Engineer: The target is an S24/S26 family peptidase from Bacillota, possibly a single domain of it: MKQTGNIEQCLKDMGFAVVPISGTSMWPLLKEGKSQVQLVSGRTKQLKKGDIVLYRRKDGTLVLHRIIKIVKNNTYLVCGDHQWKSEEQIREDQILAAAQGFFINGRYIDEKIWWYRLYQKIWNGNLTIRRCCLAFLRLTGLEKKSLK
The starting design is an antibody Fv, VH then VL: VH: EVQLQESGPSLVKPSQTLSLTCSVTGDSVTRRVWSWIRKFPGNKLEYMGYISEDGNAYYHPSLKSRISITRDTSKNQYYLQLNSVTTEDTATYYCASQTGAVWGAGTTVTVSS VL: DIVLTQSPATLSVTPGDSVSLSCRASQSVELILHWYQQKSHESPRLLIKYANALVSGIPSRFSGSGSGTDFTLSINSVETEDFGMYFCQQIYTQQFTFGGGTKLEIK

Predicted complex (target, then binder):
């Protein structure tokens, strides 16, 4: 279902929502104004390393970031794809939904497609490597061109 | 593997209440959004409504006054109740996951005096 | 309410033909539209999700295209097992409306 209002209520009522990407924290995979994400609430009980989750911070802000690590007592370490500093102590009860697929360049991409799994493995595997990749993209101008 | 099976009467009289059961195996009834869909004799599909993971139900506006969708987590079942049926409610009734990935075999219900 | 109009209502073809089935929405549903097949005495089967994503296990002769209001299901080289009903469904709104269906039958 396309989200046009309160996403939390939509997820509660429907169990899924299609939401546009706001901000640049999930670049390069997801681009503001161009990408959307399909979120499902039922997956919050089956979270794995590398899943993209929608969670609520203490200040009430909704954030879409990737799980970097699962820690004791079902808490999570998360980080945006455009970032290399993680946010700690995210509890399961803060997580509203997880991504099952993406709308990129006018096509639906299931999270199981091979190139996404490769991207996820590389990008989520080591934050130092991610930092180096981001530095390279900035140095070559590819980040600026893609972000506009 | 998730499987769905409808059960209930095959014949219901006009003005009575149609009650159907969907038995869910291979997953918990609370872990997905589950739907009721019917196919009329003219090969027309109508989405009737769903029950969410939290147990809240949505009903198609055309049915809202007479439909109820509920569940029983201990039996791993969810239910359709359609009040005040007419011959226009004669159809094959399906339970399905909301994604459309899993469907029951369907049960044909005839509304006739 | 979103209305989905499928055309033609019936399509008679010979196995080996390539066909296209149309689904038109009364307002934009973006890419949030599914295609189903239902053969006689069977339950519907999901073929295409989100306008153009082929479901795992569905033959590659099936494909979907379109966005907004105009959508097409294409079958390259129809096989005998492909005859039956085809439905589009919008998942853009809570009504989850189905189209009226196209019957694919042998000529």
């Amino acid at each position: 279902m396309k989200q046009t209002g309160n996403i939390e209520q939509c997820l509660k009522d429907m169990g899924f929502a299609v939401v546009p990407i706001s901000g640049t924290s999930m670049w390069p995979l997801l681009k503001e104004g161009k990408s959307q994400v399909q979120l499902v609430s039922g997956r919050t009980k089956q979270l794995k390393k590398g899943d993209i989750v929608l969670y609520r911070r203490k200040d009430g802000t909704l954030v879409l970031h990737r799980i970097i690590k699962i820690v004791k007592n079902n808490t999570y370490l998360v980080c945006g794809d455009h970032q290399w500093k993680s946010e700690e102590q995210i509890r399961e009860d803060q997580i509203l939904a997880a991504a099952q697929g993406f709308f990129i360049n006018g096509r639906y991409i299931d999270e199981k497609i091979w190139w996404y799994r490769l991207y996820q493995k590389i990008w989520n595997g080591n934050l130092t490597i991610r930092r180096c990749c981001l530095a390279f993209l900035r140095l070559t101008g590819l980040e600026k061109k893609s972000l506009k | 593997e998730v499987q769905l099976q409808e059960s209930g009467p095959s014949l219901v009289k006009p003005s009575q209440t149609l009650s159907l059961t969907c038995s869910v195996t291979g997953d918990s009834v609370t872990r997905r959004v589950w739907s009721w869909i019917r196919k009329f004799p003219g090969n027309k599909l109508e989405y009737m409504g769903y029950i969410s993971e939290d147990g809240n139900a949505y009903y198609h506006p055309s049915l809202k006054s007479r439909i109820s969708i509920t569940r029983d987590t201990s039996k791993n079942q969810y239910y359709l109740q359609l009040n005040s049926v007419t011959t226009e409610d004669t159809a094959t009734y399906y339970c399905a996951s909301q994604t459309g990935a899993v469907w029951g075999a369907g049960t044909t219900v005839t509304v006739s005096s | 309410d979103i209305v989905l109009t499928q055309s033609p209502a019936t399509l008679s073809v010979t196995p080996g033909d390539s066909v296209s089935l149309s689904c038109r929405a009364s307002q934009s549903v973006e890419l949030i539209l599914h295609w189903y097949q239902q053969k006689s005495h069977e339950s519907p089967r999901l073929l295409i999700k989100y306008a153009n994503a082929l479901v795992s296990g569905i033959p590659s002769r099936f494909s979907g295209s379109g966005s907004g209001t105009d959508f097409t299901l294409s079958i390259n080289s129809v096989e005998t097992e492909d005859f039956g009903m085809y439905f589009c469904q919008q998942i853009y709104t809570q009504q989850f409306t189905f189209g009226g269906g196209t019957k694919l039958e042998i000529k």
Residues are numbered sequentially along each chain. How does it sit?

Analyst: First, the footing: the structures are modelled, and every claim here about binding comes from a structure predictor, not from a bench experiment. In that model, VH V33, Y50, S52 and Q98 gather around the target's D13, M14 and F16, while VH E53 hydrogen-bonds to target S41 and the backbone of G42. On the VL side, Y50 lies against target Q38, F103 and Y108, K49 forms a salt bridge with D110, and N52 hydrogen-bonds to the backbone of G106. VL L31 touches F103 and G106, and I32 meets V18. From CDR-L3, I91 reaches target F16, Y92 reaches K2, Q94 covers M1 and M14, and F96 meets M14.

Engineer: Take a mutant with two VL swaps, I32T in CDR-L1 and Y50R in CDR-L2. What happens?

Analyst: It is predicted to bind far worse, so the incumbent stays. I32 rests on target V18, and Y50 pairs a hydrogen bond to Q38 with contact on Q38, F103 and Y108. The mutant has no reliable modelled pose, so its new contacts are unknown. Perhaps a charged arginine replaces the aromatic ring poorly here.

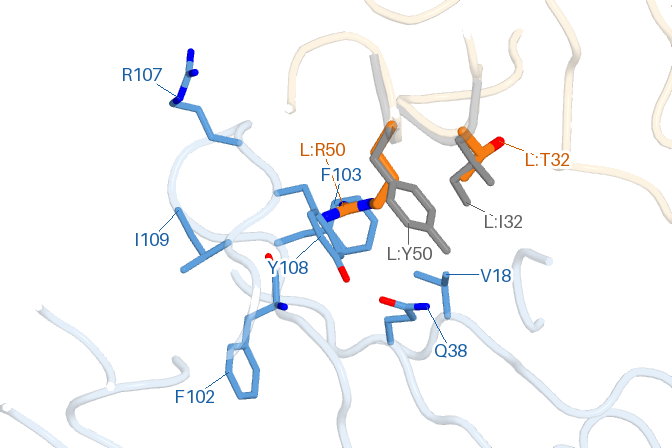
Close-up of VL Y50R and I32T laid onto the earlier design's pose, with old side chains gray, new ones orange and target residues including V18, Q38, F103 and Y108 blue. Throughout, dashed lines are the polar contacts of just the one model drawn; a bond that most other predictions lack is treated as absent in the text.

Engineer: Next, four swaps: VH Y50D in CDR-H2, with VL E30N in CDR-L1, N52Y in CDR-L2 and Y92K in CDR-L3.

Analyst: The calculation strongly disfavors this mutant, and nothing carries forward. VH Y50 hydrogen-bonds to the backbone of target D13 and touches D13 and M14. VL N52 holds the G106 backbone and lies on R107, Y92 covers K2, and E30 only grazes Q36. No pose can be trusted afterward. One plausible factor is charge: VH D50 would put an acid beside acidic D13, and VL K92 a lysine beside K2.

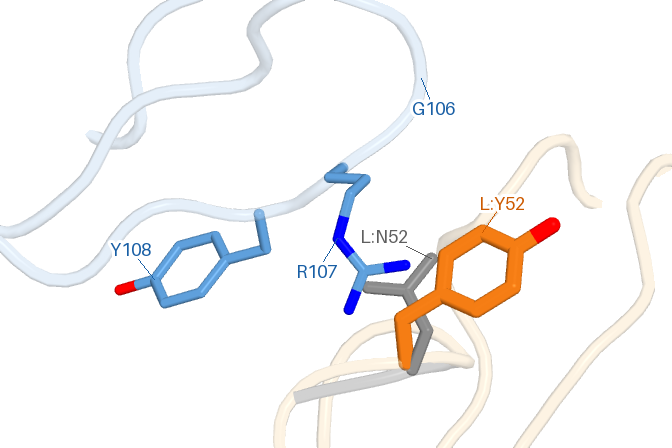
Close-up of VL N52Y laid onto the earlier design's pose, near target G106, R107 and Y108.

Engineer: What about VH Y50V with VL Y50R, one swap in each chain's second CDR?

Analyst: The modelled interaction gets much weaker, and the incumbent is unchanged. Both tyrosines combine an aromatic ring with a hydrogen bond, the VH one at target D13 and M14, the VL one at Q38, F103 and Y108. Valine can offer neither feature from its side chain, which may contribute. The pose is too uncertain to show more, or to divide the blame.

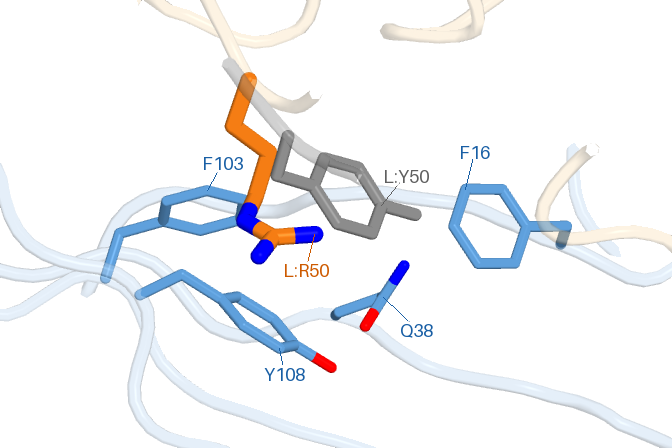
Close-up of VL Y50R near target F16, Q38, F103 and Y108.

Engineer: Now VH S52G in CDR-H2 with VL Q94R in CDR-L3.

Analyst: This one is a tie: predicted binding is about the same, and the incumbent is kept. VH S52 touches target D13, and glycine leaves only a marginal contact. VL Q94 gives up its contact with M1 and M14, while R94 forms a salt bridge with D13. The likely reading is that a basic residue suits D13's negative charge, but the pair as a whole gains nothing.

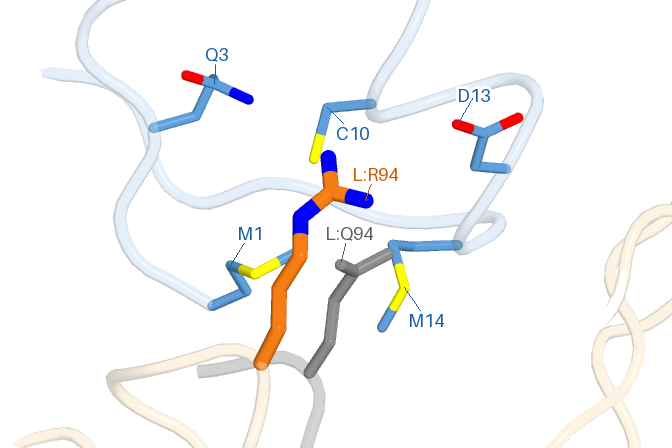
Close-up of VL Q94R near target M1, Q3, D13 and M14.

Engineer: Two VL swaps next, L31F in CDR-L1 and Y92R in CDR-L3.

Analyst: Far worse, by prediction, so neither is adopted. L31 sits on target F103 and G106, and Y92 on K2. The mutant's pose is unresolved. Arginine facing K2 sets like charges together, which may hurt, but the effect of L31F can't be separated.

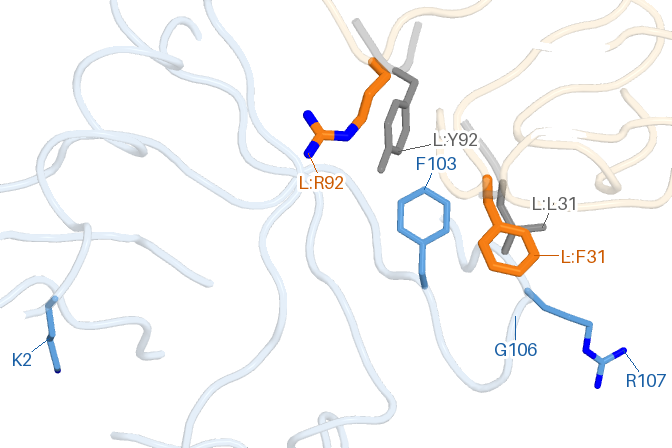
Close-up of VL L31F and Y92R near target K2, F103, G106 and R107.

Engineer: And VL Y50D in CDR-L2 with VL F96Y in CDR-L3?

Analyst: The mutant is heavily disfavored by the calculation, leaving the incumbent in place. Y50 has its ring against target Q38, F103 and Y108, and F96 lies on M14. Aspartate is small and charged, probably a poor stand-in for an aromatic ring. With no dependable pose, the part played by F96Y stays open.

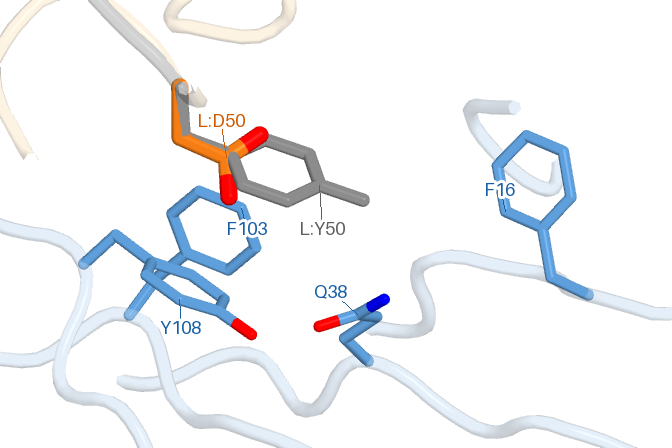
Close-up of VL Y50D laid onto the earlier design's pose, near target F16, Q38, F103 and Y108.

Engineer: Four swaps: VH Y50F and E53R in CDR-H2, VL N52L in CDR-L2 and VL I91L in CDR-L3.

Analyst: This mutant is predicted to bind worse, though here the pose is readable. VH F50 still touches target D13 but loses the hydrogen bond to its backbone and the contact with M14. VH R53 keeps S41 and loses the G42 backbone. VL L52 trades its hydrogen bond to the G106 backbone, and its contact with R107, for contact with G106. VL L91 stays on F16. The lost polar contacts may explain the drop. The incumbent remains.

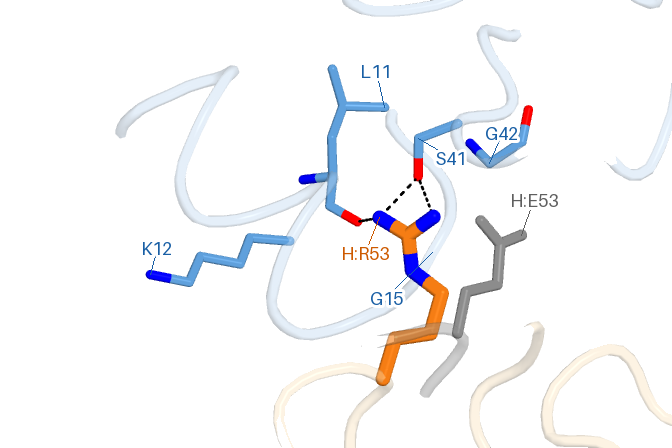
Close-up of VH E53R near target L11, K12, G15, S41 and G42.

Engineer: Try tryptophan twice: VH Y50W in CDR-H2 and VL L31W in CDR-L1.

Analyst: The modelled interaction becomes far weaker, and both swaps are dropped. VH Y50 supplies the hydrogen bond to target D13's backbone, and VL L31 rests on F103 and G106. Tryptophan is larger than either original, so crowding is possible, but without a credible pose that stays a guess.

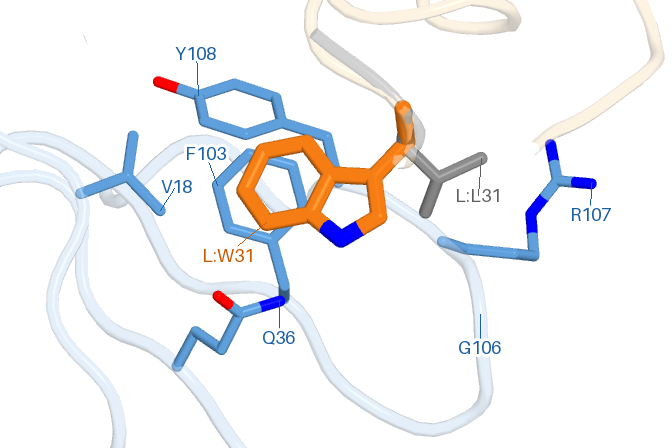
Close-up of VL L31W laid onto the earlier design's pose, near target V18, Q36, F103, G106 and Y108.

Engineer: Now VH D54E in CDR-H2 with VL Q94K in CDR-L3.

Analyst: This mutant is predicted to bind better and becomes the incumbent, carrying both swaps. VH D54 only brushes target K12, whereas E54 makes firm contact. VL K94 keeps the contacts with M1 and M14, and VH Y58 gains a hydrogen bond to D13. The longer acid probably suits basic K12, though the two swaps can't be credited separately.

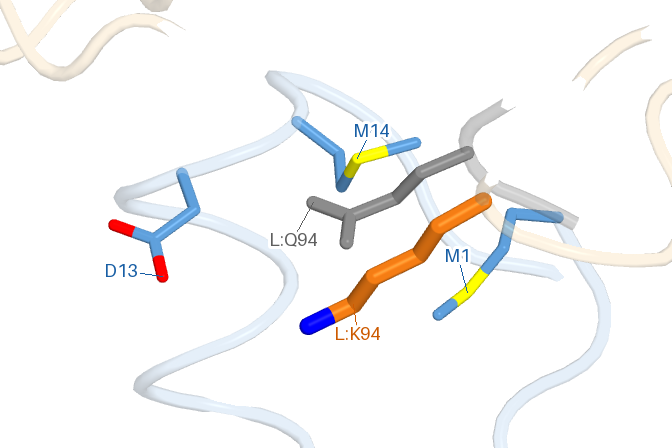
Close-up of VL Q94K near target M1, D13 and M14.

Engineer: On that background, VH R31F in CDR-H1 and VL L31N in CDR-L1?

Analyst: Much worse, according to the model, so the incumbent holds. VH R31 has only slight contact with target G42, K45 and Q46, while VL L31 rests on F103 and G106. Polar asparagine may suit F103 less well than leucine does. The pose is unclear, and the share due to R31F is unknown.

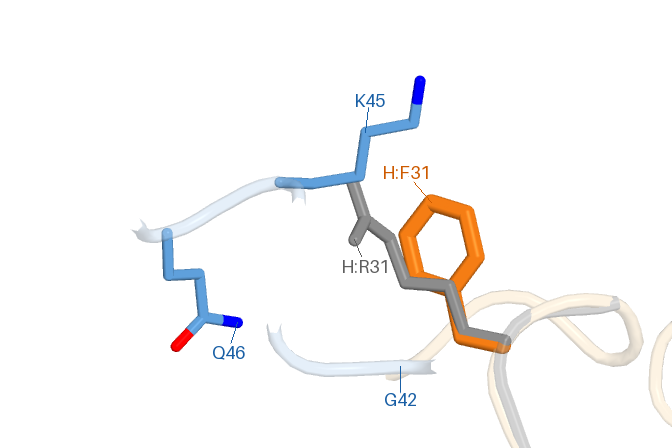
Close-up of VH R31F laid onto the earlier design's pose, near target G42, K45 and Q46.

Engineer: Next, VH E53L in CDR-H2 and VL A53G in CDR-L2.

Analyst: The calculation favors this mutant, and both swaps carry forward. VH L53 gives up the hydrogen bonds to target S41 and the G42 backbone. It now lies on K12 and shares a backbone-to-backbone hydrogen bond with it. VL G53 has little left of A53's contact with Y108. Elsewhere, VH Q98 gains a hydrogen bond to M14's backbone, while VL Y50 loses its bond to Q38 and VL Y92 its backbone link to K2. Gains and losses are mixed, so the contacts don't really explain the improvement.

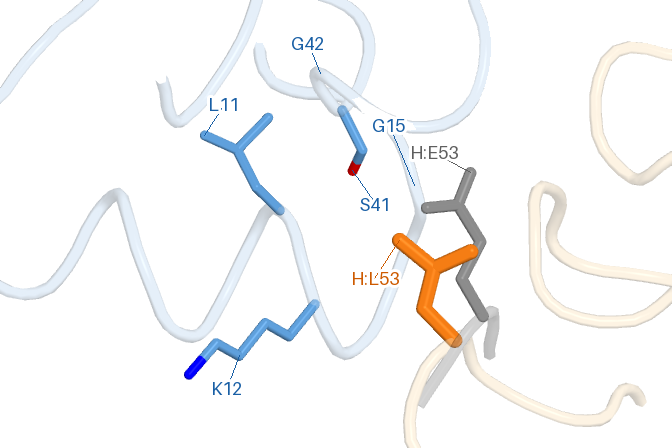
Close-up of VH E53L near target L11, K12, G15, S41 and G42.

Engineer: Four more: VH Q98F in CDR-H3, VL L31I in CDR-L1, VL K49M in the framework and VL T93F in CDR-L3.

Analyst: Predicted binding falls sharply, and none are kept. VH Q98 holds target M14's backbone, VL L31 touches F103, and T93 is peripheral. VL K49 forms a salt bridge with D110, which uncharged methionine cannot replace; that is a plausible cost. No pose is reliable enough to rank the four.

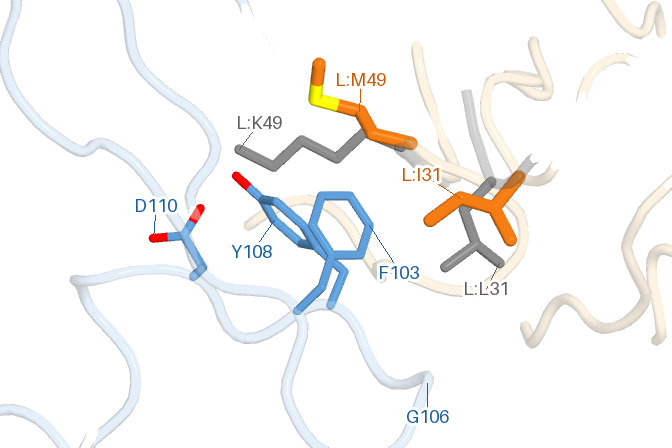
Close-up of VL K49M and L31I laid onto the earlier design's pose, near target F103, G106, Y108 and D110.

Engineer: What of VH R32Q and V33K in CDR-H1, with VL N52S in CDR-L2 and VL I91V in CDR-L3?

Analyst: It is predicted to bind far worse, and the incumbent stands. VH Q32 loses target T44, and K33 moves from M14 to G15. VL S52 keeps a hydrogen bond to Y108's backbone but loses the one to G106 and the contact with R107. VL V91 still meets F16. VH Y50 and Y58 pick up backbone hydrogen bonds at M14 and K12, while E54 leaves K12 and Y58 loses its bond to D13. Swapping nonpolar valine for charged lysine beside M14 is one likely problem.

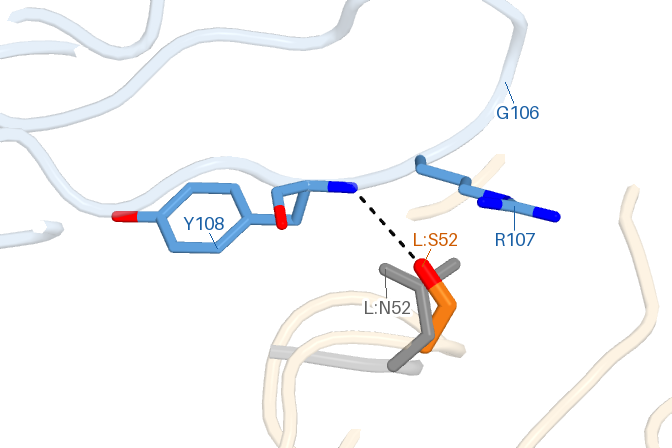
Close-up of VL N52S near target G106, R107 and Y108.

Engineer: Now VH R32N in CDR-H1, A57T in CDR-H2 and Q98N in CDR-H3, plus VL K94R in CDR-L3.

Analyst: The modelled interaction gets stronger, so all four swaps join the incumbent. VH N32 hardly meets target T44, but its neighbors gain: the backbones of T30 and R31 hydrogen-bond to R43 and T44, and R31's side chain to R43's backbone. VH N98 keeps the bond to M14's backbone and now rests on F16. VL R94 retains K94's salt bridge with D13. VH T57 has no steady target contact, like A57. VH E54's contact with K12 and Y58's bond to D13 disappear. The added hydrogen bonds may outweigh those losses.

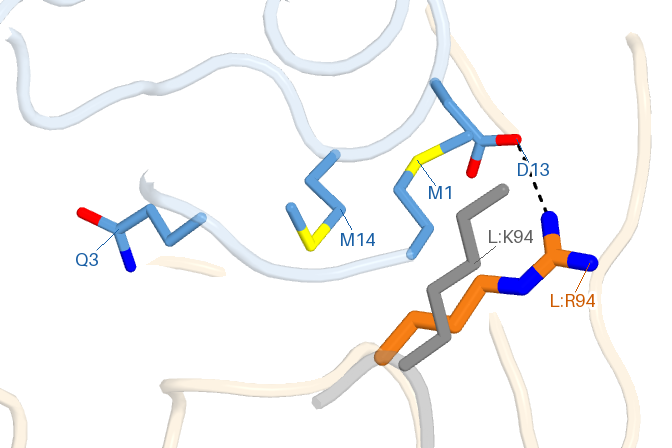
Close-up of VL K94R near target M1, Q3, D13 and M14.

Engineer: Four VL swaps: I32V in CDR-L1, with Y92D, R94L and F96R in CDR-L3.

Analyst: Worse, in the model's estimate, and the incumbent is unchanged. V32 shifts from target Q3 and V18 to F16. D92 loses most of Y92's hold on K2, Q3 and T4. L94 touches M14 but drops the salt bridge with D13, and R96 exchanges contact with M14 and F16 for a hydrogen bond to M14's backbone. Losing the charge pairing with D13 probably matters, though it isn't isolated. On the VH side, V33 also loses M14 and S52 loses D13.

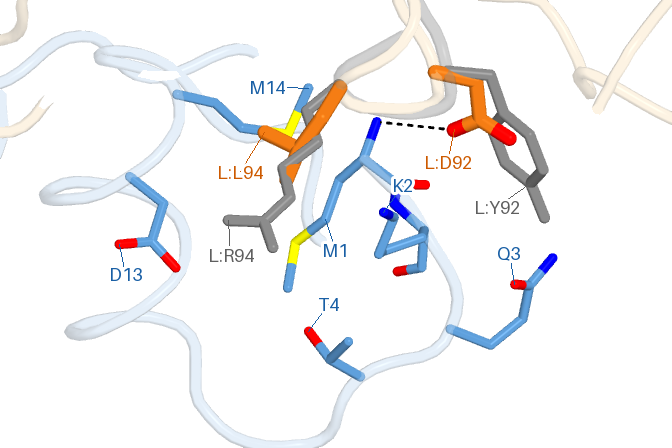
Close-up of VL Y92D and R94L near target M1, K2, Q3, D13 and M14.

Engineer: And VH N98K in CDR-H3 with VL Y50N and N52D in CDR-L2 and VL F96I in CDR-L3?

Analyst: Strongly disfavored, so none carry forward. VH N98 and VL F96 both meet target M14 and F16, VL Y50 hydrogen-bonds to Q3 and lies on Q38, F103 and Y108, and N52 holds the backbones of G106 and Y108. Two aromatic rings vanish at once, a plausible loss, but the pose is unresolved.

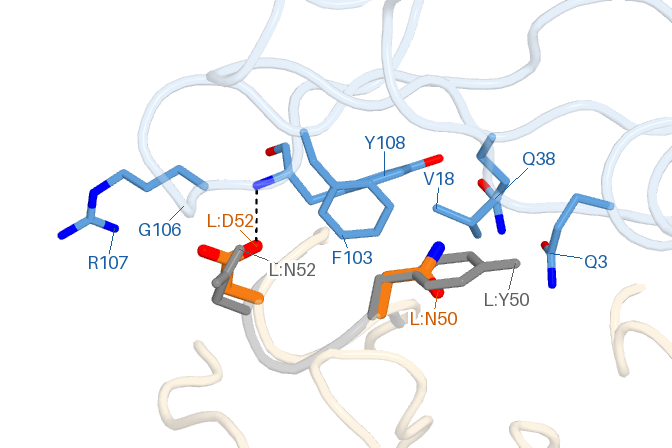
Close-up of VL Y50N and N52D near target Q3, Q38, F103, G106 and Y108.

Engineer: Which design finishes best, and what does this target want?

Analyst: The best is the mutant that brought in VH R32N, A57T, Q98N and VL K94R, on top of VH E53L, D54E and VL A53G. It is predicted to bind far better than the start: VH: EVQLQESGPSLVKPSQTLSLTCSVTGDSVTRNVWSWIRKFPGNKLEYMGYISLEGNTYYHPSLKSRISITRDTSKNQYYLQLNSVTTEDTATYYCASNTGAVWGAGTTVTVSS VL: DIVLTQSPATLSVTPGDSVSLSCRASQSVELILHWYQQKSHESPRLLIKYANGLVSGIPSRFSGSGSGTDFTLSINSVETEDFGMYFCQQIYTRQFTFGGGTKLEIK

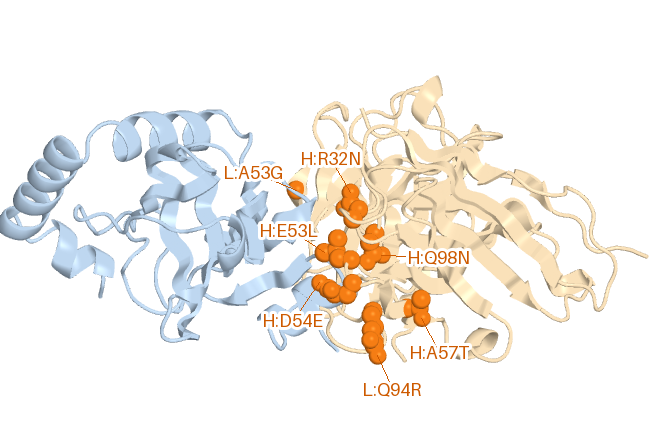
The whole final complex, with the target pale blue, the binder pale orange and the side chains that differ from the start as orange spheres.

Analyst: The predictions favor keeping tyrosine at VH 50, by target D13, and at VL 50, by Q38, F103 and Y108. No replacement tried at either gains, not even phenylalanine at VH 50. They also favor nonpolar VL L31 and I32, asparagine at VL 52 for the 106–108 backbone, and phenylalanine at VL 96 against M14 and F16. VL K49 pairs with D110, and its one replacement, methionine, comes in a losing mutant.

At VL 94, a basic side chain suits acidic D13: lysine and arginine both appear in improved mutants, while leucine appears in a worse one. At VH 54, glutamate is favored, and in the final model it forms a salt bridge with R43. VH 98 seems to want a small polar residue, since asparagine advances while phenylalanine and lysine do not. VH 53 accepts leucine, for reasons the contacts leave unclear.

What to avoid, then, is charge in place of VL Y50, lysine at VH 33, and basic or acidic swaps at VL Y92. Nearly all of this rests on swaps made together, so each lesson is a lead rather than a proof, and whether any of these designs really binds is unknown.